Designing a nanobody against an Aeromonas NIPSNAP family protein

The target, a NIPSNAP family protein from Aeromonas: MKTVEFLQYTLRSGTGNRFYQIMLNISVPLHQAAGIDVVTHGPSDHDPDSYLLVRAFESPELRERSLHAFYQSDAWRKGPREEIINSIEVNVMSVLSMDPAAIDALRHTLYCCEGEAARGGTISSVK

The starting nanobody, our binder: QVQLQESGGGLVQPGGSLRLSCAASGSISSIKYVGWYRQPPGKQREWVATIVSSGYKIYADSVKGRFAISRDNAKNTVYLQMNDLKPEDTAVYYCNALDSDGGSWGQGTQVTVSS

Predicted structure:
Amino acid sequence: MKTVEFLQYTLRSGTGNRFYQIMLNISVPLHQAAGIDVVTHGPSDHDPDSYLLVRAFESPELRERSLHAFYQSDAWRKGPREEIINSIEVNVMSVLSMDPAAIDALRHTLYCCEGEAARGGTISSVK
Amino acid sequence: QVQLQESGGGLVQPGGSLRLSCAASGSISSIKYVGWYRQPPGKQREWVATIVSSGYKIYADSVKGRFAISRDNAKNTVYLQMNDLKPEDTAVYYCNALDSDGGSWGQGTQVTVSS
């Protein structure tokens, strides 16, 4: 059983597309470099200004310590912090215990079985 | 929206150096995040380094101490100096500029590290 955090953000109107790009290109890579497992993240299909972030940790204590260290880091504070925080109007959080198999299934369902690699391979073809 | 073109890739032996360039079609001085990413053969694209408009630089652990990102606002160009290259650095390297309308990507430049 692992500790899993579900964050549902309501973003300022019109900021969702940029928020997603910051998450994809800056914030999620920083989480990964800090050893934080970002299970999945992305905008809701119904509203680009509605956003889900799911993070997994080995225990509630490691969740607390890992996030504290991450949010105190210079990479976060001097990188994307200001823009991320300014975009979030509402944050609803749930913390659950989940089986690793359920977590793995969740990480595969939100962004297609093939992801960017399938599209990227086709784009590399000549015109 | 800026257009980006990477250059400077090539074939190099292990321990060698390359300098990649990312030329932008417009001003990059106000673009908050410009970064380098790479896609190794058969793997997903991964982050390498980011330079923030403040001048702050952030690196993936795998390249810290070997790679250096820099920016020349007068030339609208971002550089990646890659030293002590290893076979695992073999990838297509992309730059990304996170402009006001979202991200802009270049077409990529191939780096191959092989003896």
């Amino acid at each position: 059983m692992k500790t899993v955090e579900f964050l549902q953000y309501t973003l300022r109107s019109g900021t969702g597309n940029r928020f997603y790009q910051i998450m994809l290109n800056i914030s999620v890579p920083l989480h990964q470099a800090a050893g934080i497992d970002v299970v999945t993240h992305g905008p809701s299909d119904h509203d680009p200004d509605s956003y889900l972030l799911v993070r997994a940790f080995e225990s509630p204590e490691l969740r607390e310590r890992s996030l504290h260290a991450f949010y105190q880091s210079d990479a976060w504070r001097k990188g994307p912090r200001e823009e991320i925080i300014n975009s979030i109007e509402v944050n609803v959080m749930s913390v659950l215990s989940m089986d690793p198999a359920a977590i793995d299934a969740l990480r595969h369902t939100l962004y297609c079985c093939e992801g960017e690699a399938a599209r990227g391979g086709t784009i590399s073809s000549v015109k | 929206q800026v257009q980006l073109q990477e250059s400077g890739g090539g074939l190099v032996q292990p321990g060698g150096s390359l300098r990649l360039s990312c030329a932008a079609s417009g001003s990059i001085s106000s673009i908050k995040y410009v970064g380098w990413y790479r896609q190794p053969p058969g793997k997903q694209r991964e982050w390498v380094a980011t330079i923030v408009s403040s001048g702050y630089k952030i690196y993936a652990d795998s390249v810290k101490g070997r790679f250096a990102i820099s920016r020349d606002n007068a030339k609208n160009t971002v550089y990646l100096q890659m030293n002590d290259l290893k076979p695992e650095d073999t990838a297509v390297y992309y730059c990304n500029a996170l402009d006001s309308d979202g991200g802009s990507w270049g077409q990529g430049t191939q780096v191959t590290v092989s003896s």

The site is a helical surface, comprising target residues between N17 and A33 and between D74 and E83. Binder Y33 and Y56 reach both stretches between them, while binder Y37, W47, T50, L98 and D99 meet the first. Numbering is sequential along each chain, not by an antibody scheme. All structures and effects here are computed, not measured. Every mutation is in the binder, and each mutant is compared with the parent, the best design so far.

1. Does Y56→Q weaken the interaction with the target? Prediction: yes, greatly. In CDR2, Y56 lies against target D74, A75 and K78, whereas glutamine finds no lasting contact. The binder shifts, and its Y33 and W47 lose target P80 and L30, respectively. A broad ring probably suits this patch better than a flexible amide.

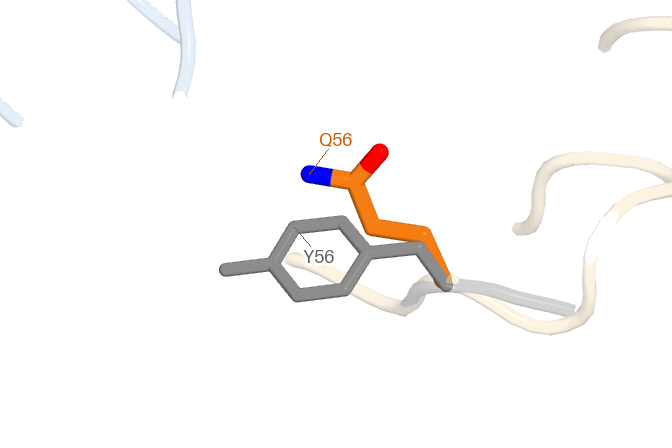
Y56→Q with the old binder laid onto the new pose, old side chain gray and new orange; target residues, blue in these close-ups, are too distant to be drawn. Throughout, dashed lines are the polar contacts of just the one model drawn; a bond that most other predictions lack is treated as absent in the text.

2. Can you tell me whether Y56→F/L98→T/S100→G improves or worsens binding? Prediction: it worsens it considerably. F56 keeps target D74 and K78 but loses A75. In CDR3, T98 gives up target I22 and hydrogen-bonds to N25, while position 100 still only grazes R18. The binder moves, and its D99 loses a backbone hydrogen bond to target R18. No single mutation can be blamed.

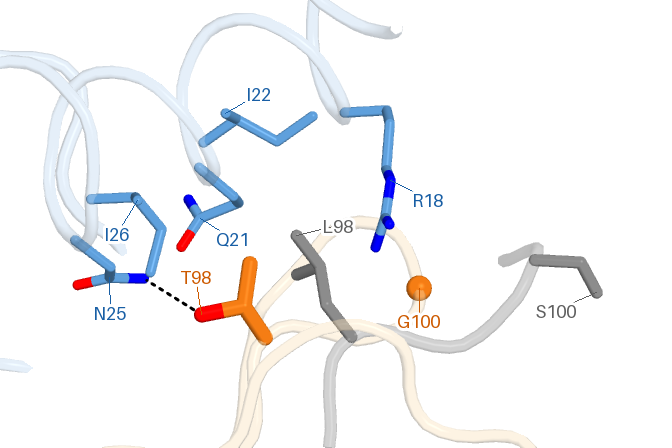
L98→T and S100→G with target R18, Q21, I22, N25 and I26.

3. How is the thermodynamic favourability of binding affected by Y33→T/Y56→E/D99→G? Prediction: it falls steeply. No reliable complex emerges, so new contacts cannot be read. In the parent, Y33 of CDR1 rests on target I22, I26 and P80 and hydrogen-bonds to E83. Threonine is probably too short for that, and E56 may be repelled by target D74.

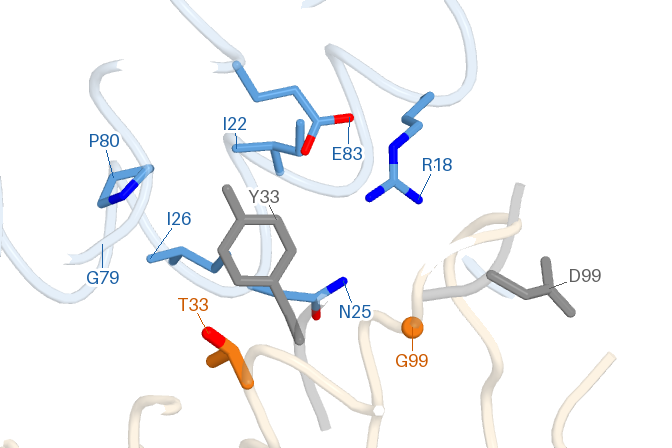
Y33→T and D99→G with target residues including R18, I22, I26, P80 and E83.

4. Does Y56→R/D99→A/S100→H weaken the interaction? Prediction: yes, severely. The binder cannot be placed with confidence. Arginine might pair with target D74, but it also brings positive charge toward K78 and removes the ring. The two CDR3 mutations near target R18 may contribute too.

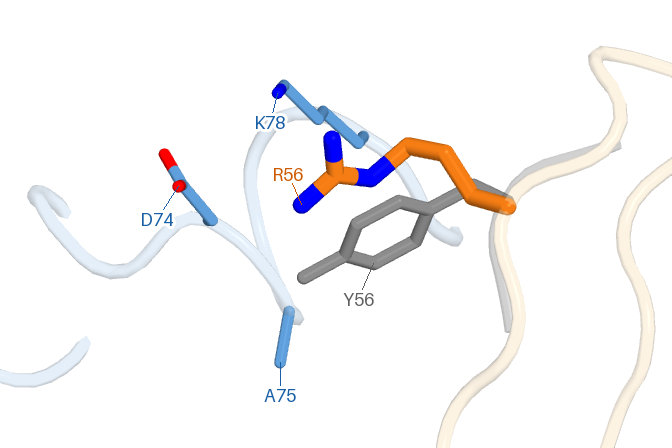
Y56→R laid onto the parent's pose, with target D74, A75 and K78.

5. Is binding improved or worsened by Y33→F/V52→N/D99→A? Prediction: it is much worse. Again there is no dependable pose. Phenylalanine lacks the hydroxyl for target E83, asparagine makes a marginal CDR2 contact with target K78 and G79 polar, and alanine removes a negative charge near target R18. These effects cannot be separated.

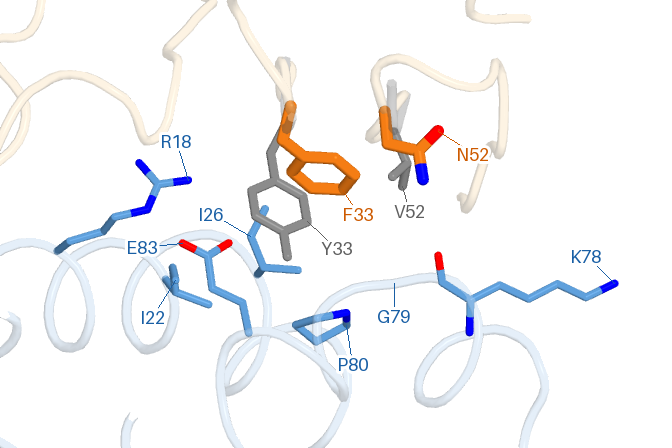
Y33→F and V52→N laid onto the parent's pose, with target residues including I22, I26, K78, G79 and E83.

6. What does K32→L/Y33→F/D99→A do to the favourability of binding? Prediction: it drops sharply. The binder's placement is uncertain here too. Its K32 only skirts target R18, E82 and E83, though the lysine's charge may complement the glutamates. This mutant shares Y33→F/D99→A with the previous one, which casts suspicion on that pair without isolating either.

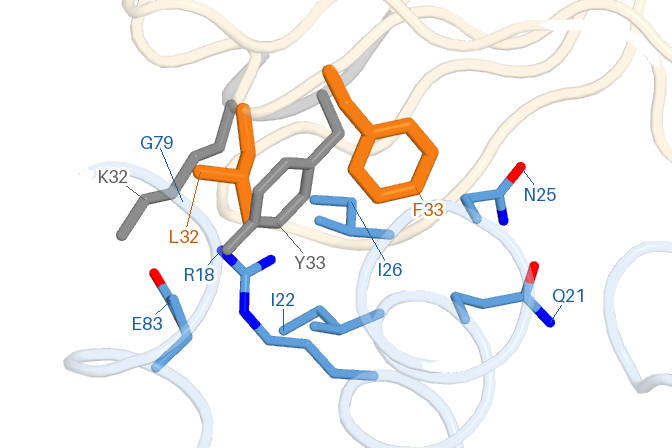
K32→L and Y33→F with target residues including R18, I22, I26 and E83.

7. Does N96→G weaken the interaction? Prediction: no, it is essentially unaffected. At the base of CDR3, N96 only brushes target N25. Glycine makes no steady contact, and binder L98 now reaches N25. The asparagine seems dispensable, but the parent stays.

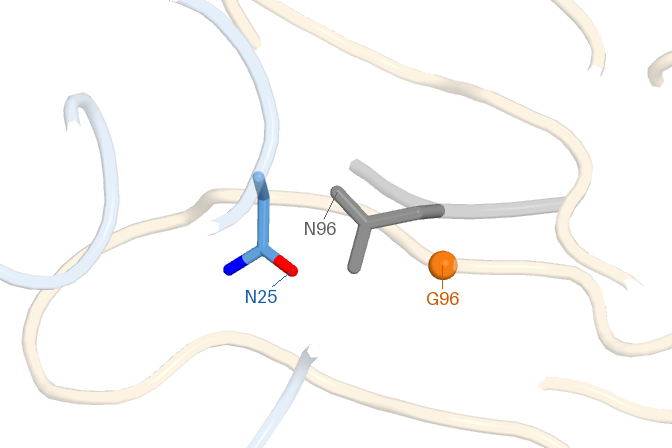
N96→G with target N25.

8. Can you tell whether L98→F improves or worsens binding? Prediction: it worsens it. Leucine sits against target Q21 and I22, with a backbone hydrogen bond to R18. Phenylalanine loses all three and meets only N25. The bulky ring probably cannot settle against this part of the helix.

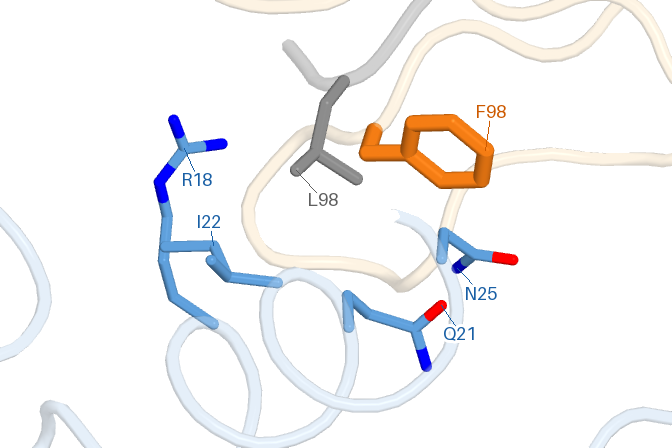
L98→F with target R18, Q21, I22 and N25.

9. How does the favourability of binding respond to Y33→V? Prediction: it goes far down. This mutation alone leaves no trustworthy pose. Valine is hydrophobic, but presumably too small to span target I22, I26 and P80, and it cannot hydrogen-bond to E83.

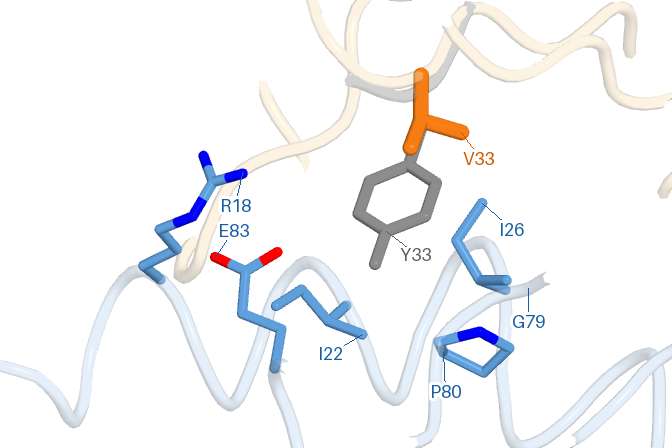
Y33→V laid onto the parent's pose, with target residues including I22, I26, P80 and E83.

10. Does N96→G/S100→D/G102→T weaken the interaction? Prediction: no, the interaction tightens. G96 has no steady contact, while D100 and T102, like their predecessors, only graze target R18 and Q21. The binder shifts, bringing its L98 and framework W105 onto target N25, but its Y56 loses A75 and its D99 loses the bond to R18. Aspartate may suit the nearby arginine, though the contacts do not clearly explain the gain. All three mutations carry forward in the new parent.

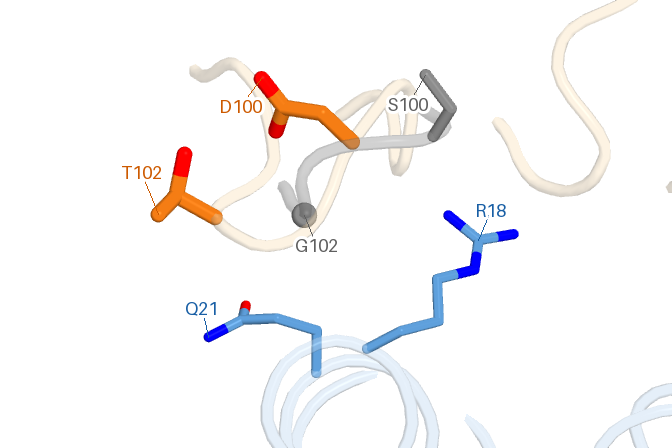
S100→D and G102→T with target R18 and Q21.

11. Does Y33→M/Y56→R/D101→G help or hurt binding? Prediction: it hurts badly. No convincing complex forms. Both tyrosines give way to flexible chains, and glycine removes the side chain that meets target N17. Losing the rings is a plausible cause, since each single tyrosine replacement was already very costly.

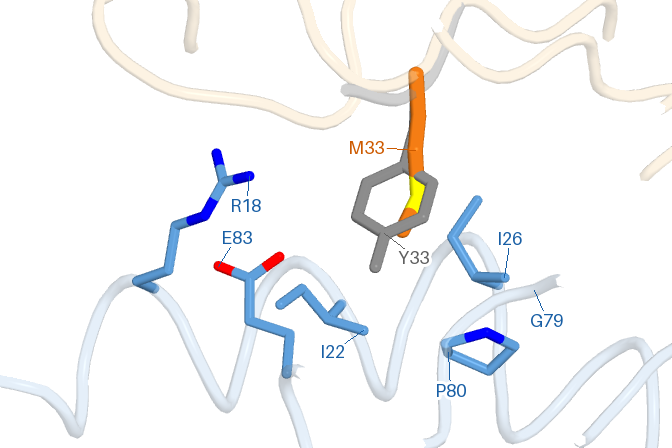
Y33→M laid onto the parent's pose, with target residues including I22, I26, P80 and E83.

12. How is thermodynamic favourability affected by Y56→I/D99→T/D100→S? Prediction: it declines steeply. I56 keeps target K78 and trades D74 for A75, while T99 and S100 both gain backbone hydrogen bonds to target R18. But the binder moves: its L98 leaves target N25 and I26, and its W105 leaves N25. The new bonds apparently cannot offset the lost packing and charge.

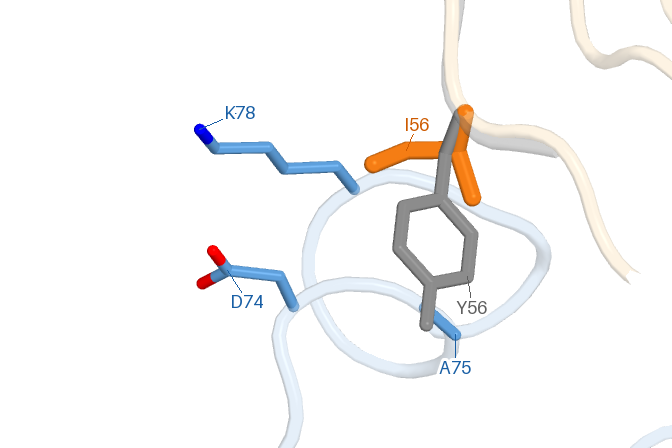
Y56→I with the old binder laid onto the new pose, beside target D74, A75 and K78.

13. Does Y33→L/I58→R/D100→V weaken the interaction? Prediction: yes, by a wide margin. There is no secure pose to inspect. Leucine cannot reproduce the bond from binder Y33 to target E83, arginine puts charge where I58 of CDR2 meets target A75, and valine removes the acid near target R18. Any of these could matter.

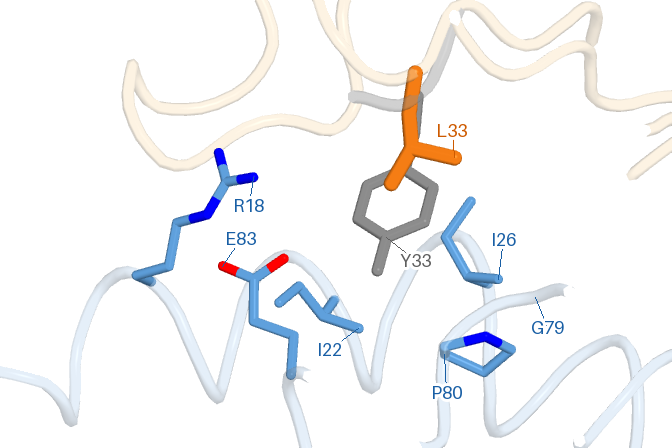
Y33→L laid onto the parent's pose, with target residues including I22, I26, P80 and E83.

14. Can you tell me whether L98→Q improves or worsens binding? Prediction: it improves it. Glutamine keeps the backbone bond to target R18 and the packing on I22 and N25, loses I26, and adds hydrogen bonds to Q21 and N25. Binder T102 also gains a backbone bond to target Q21, although binder T50 leaves I26. A long, unbranched amide seems to suit this spot, covering the isoleucine while pairing with the target's own amides. This mutant becomes the parent.

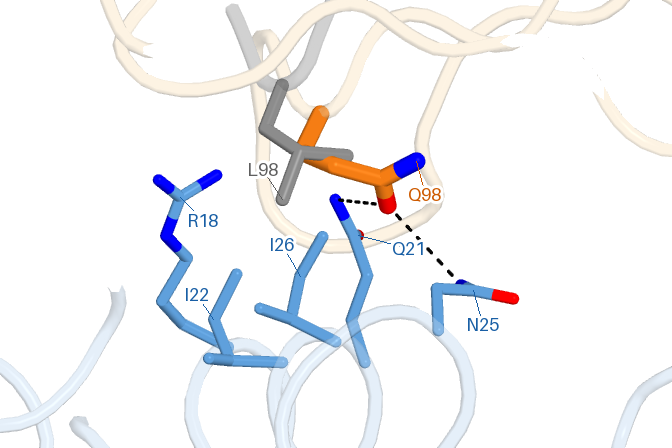
L98→Q with target R18, Q21, I22, N25 and I26.

15. What happens to the favourability of binding with Y33→F/Q98→I/D101→S? Prediction: it goes down. F33 keeps its packing and adds target G79, but no longer hydrogen-bonds to E83. I98 lies on target Q21, I22 and I26 without glutamine's hydrogen bonds, and S101 has only slight contact with N17. Binder D100 and T102 lose backbone bonds to target R18 and Q21. A salt bridge from binder K32 to target E82 and a restored bond from binder D99 to R18 apparently do not compensate.

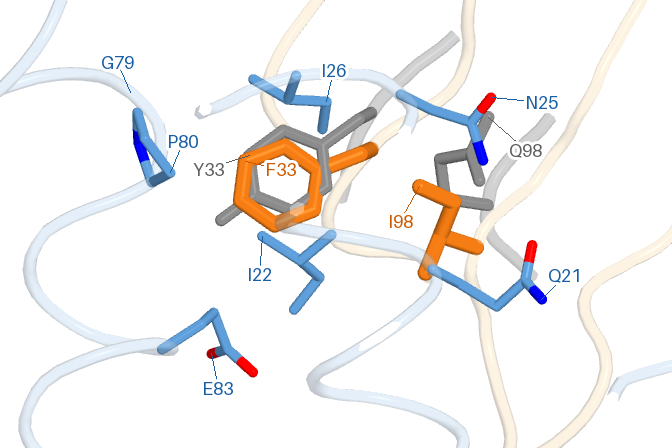
Y33→F and Q98→I with target residues including Q21, I22, N25, I26 and E83.

The best design is mutant 14, carrying N96→G/L98→Q/S100→D/G102→T. It has a confidently modelled interface and is predicted to bind better than the start: QVQLQESGGGLVQPGGSLRLSCAASGSISSIKYVGWYRQPPGKQREWVATIVSSGYKIYADSVKGRFAISRDNAKNTVYLQMNDLKPEDTAVYYCGAQDDDTGSWGQGTQVTVSS

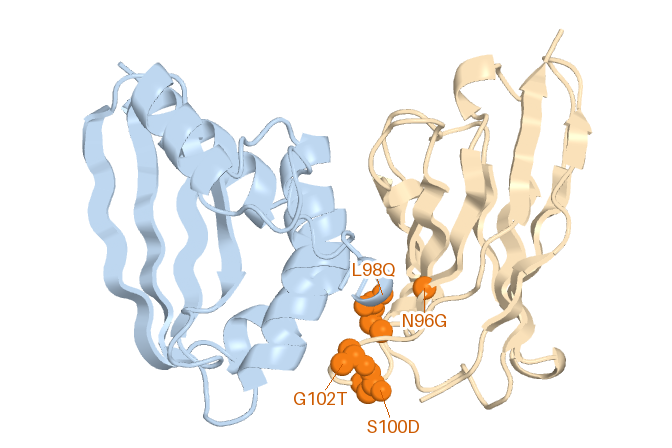
The final complex, target pale blue and binder pale orange, with side chains that differ from the start as orange spheres.

What does this target want? The predictions favor tyrosine at binder position 33, covering target I22, I26 and P80 and bonding to E83, and tyrosine at 56, against target D74 and K78. At 98 they favor glutamine, paired with target Q21 and N25. Binder Y37 and W105 also meet N25, W47 covers P29 and L30, and I58 meets A75, though none was varied alone. Binder G96, D100 and T102 are favored as a set, the last two bonding through their backbones near target R18 and Q21.

The predictions argue against phenylalanine at 98 and against replacing either 33 or 56. Every mutant that did so fared worse, although only Y33→V and Y56→Q isolate the cost.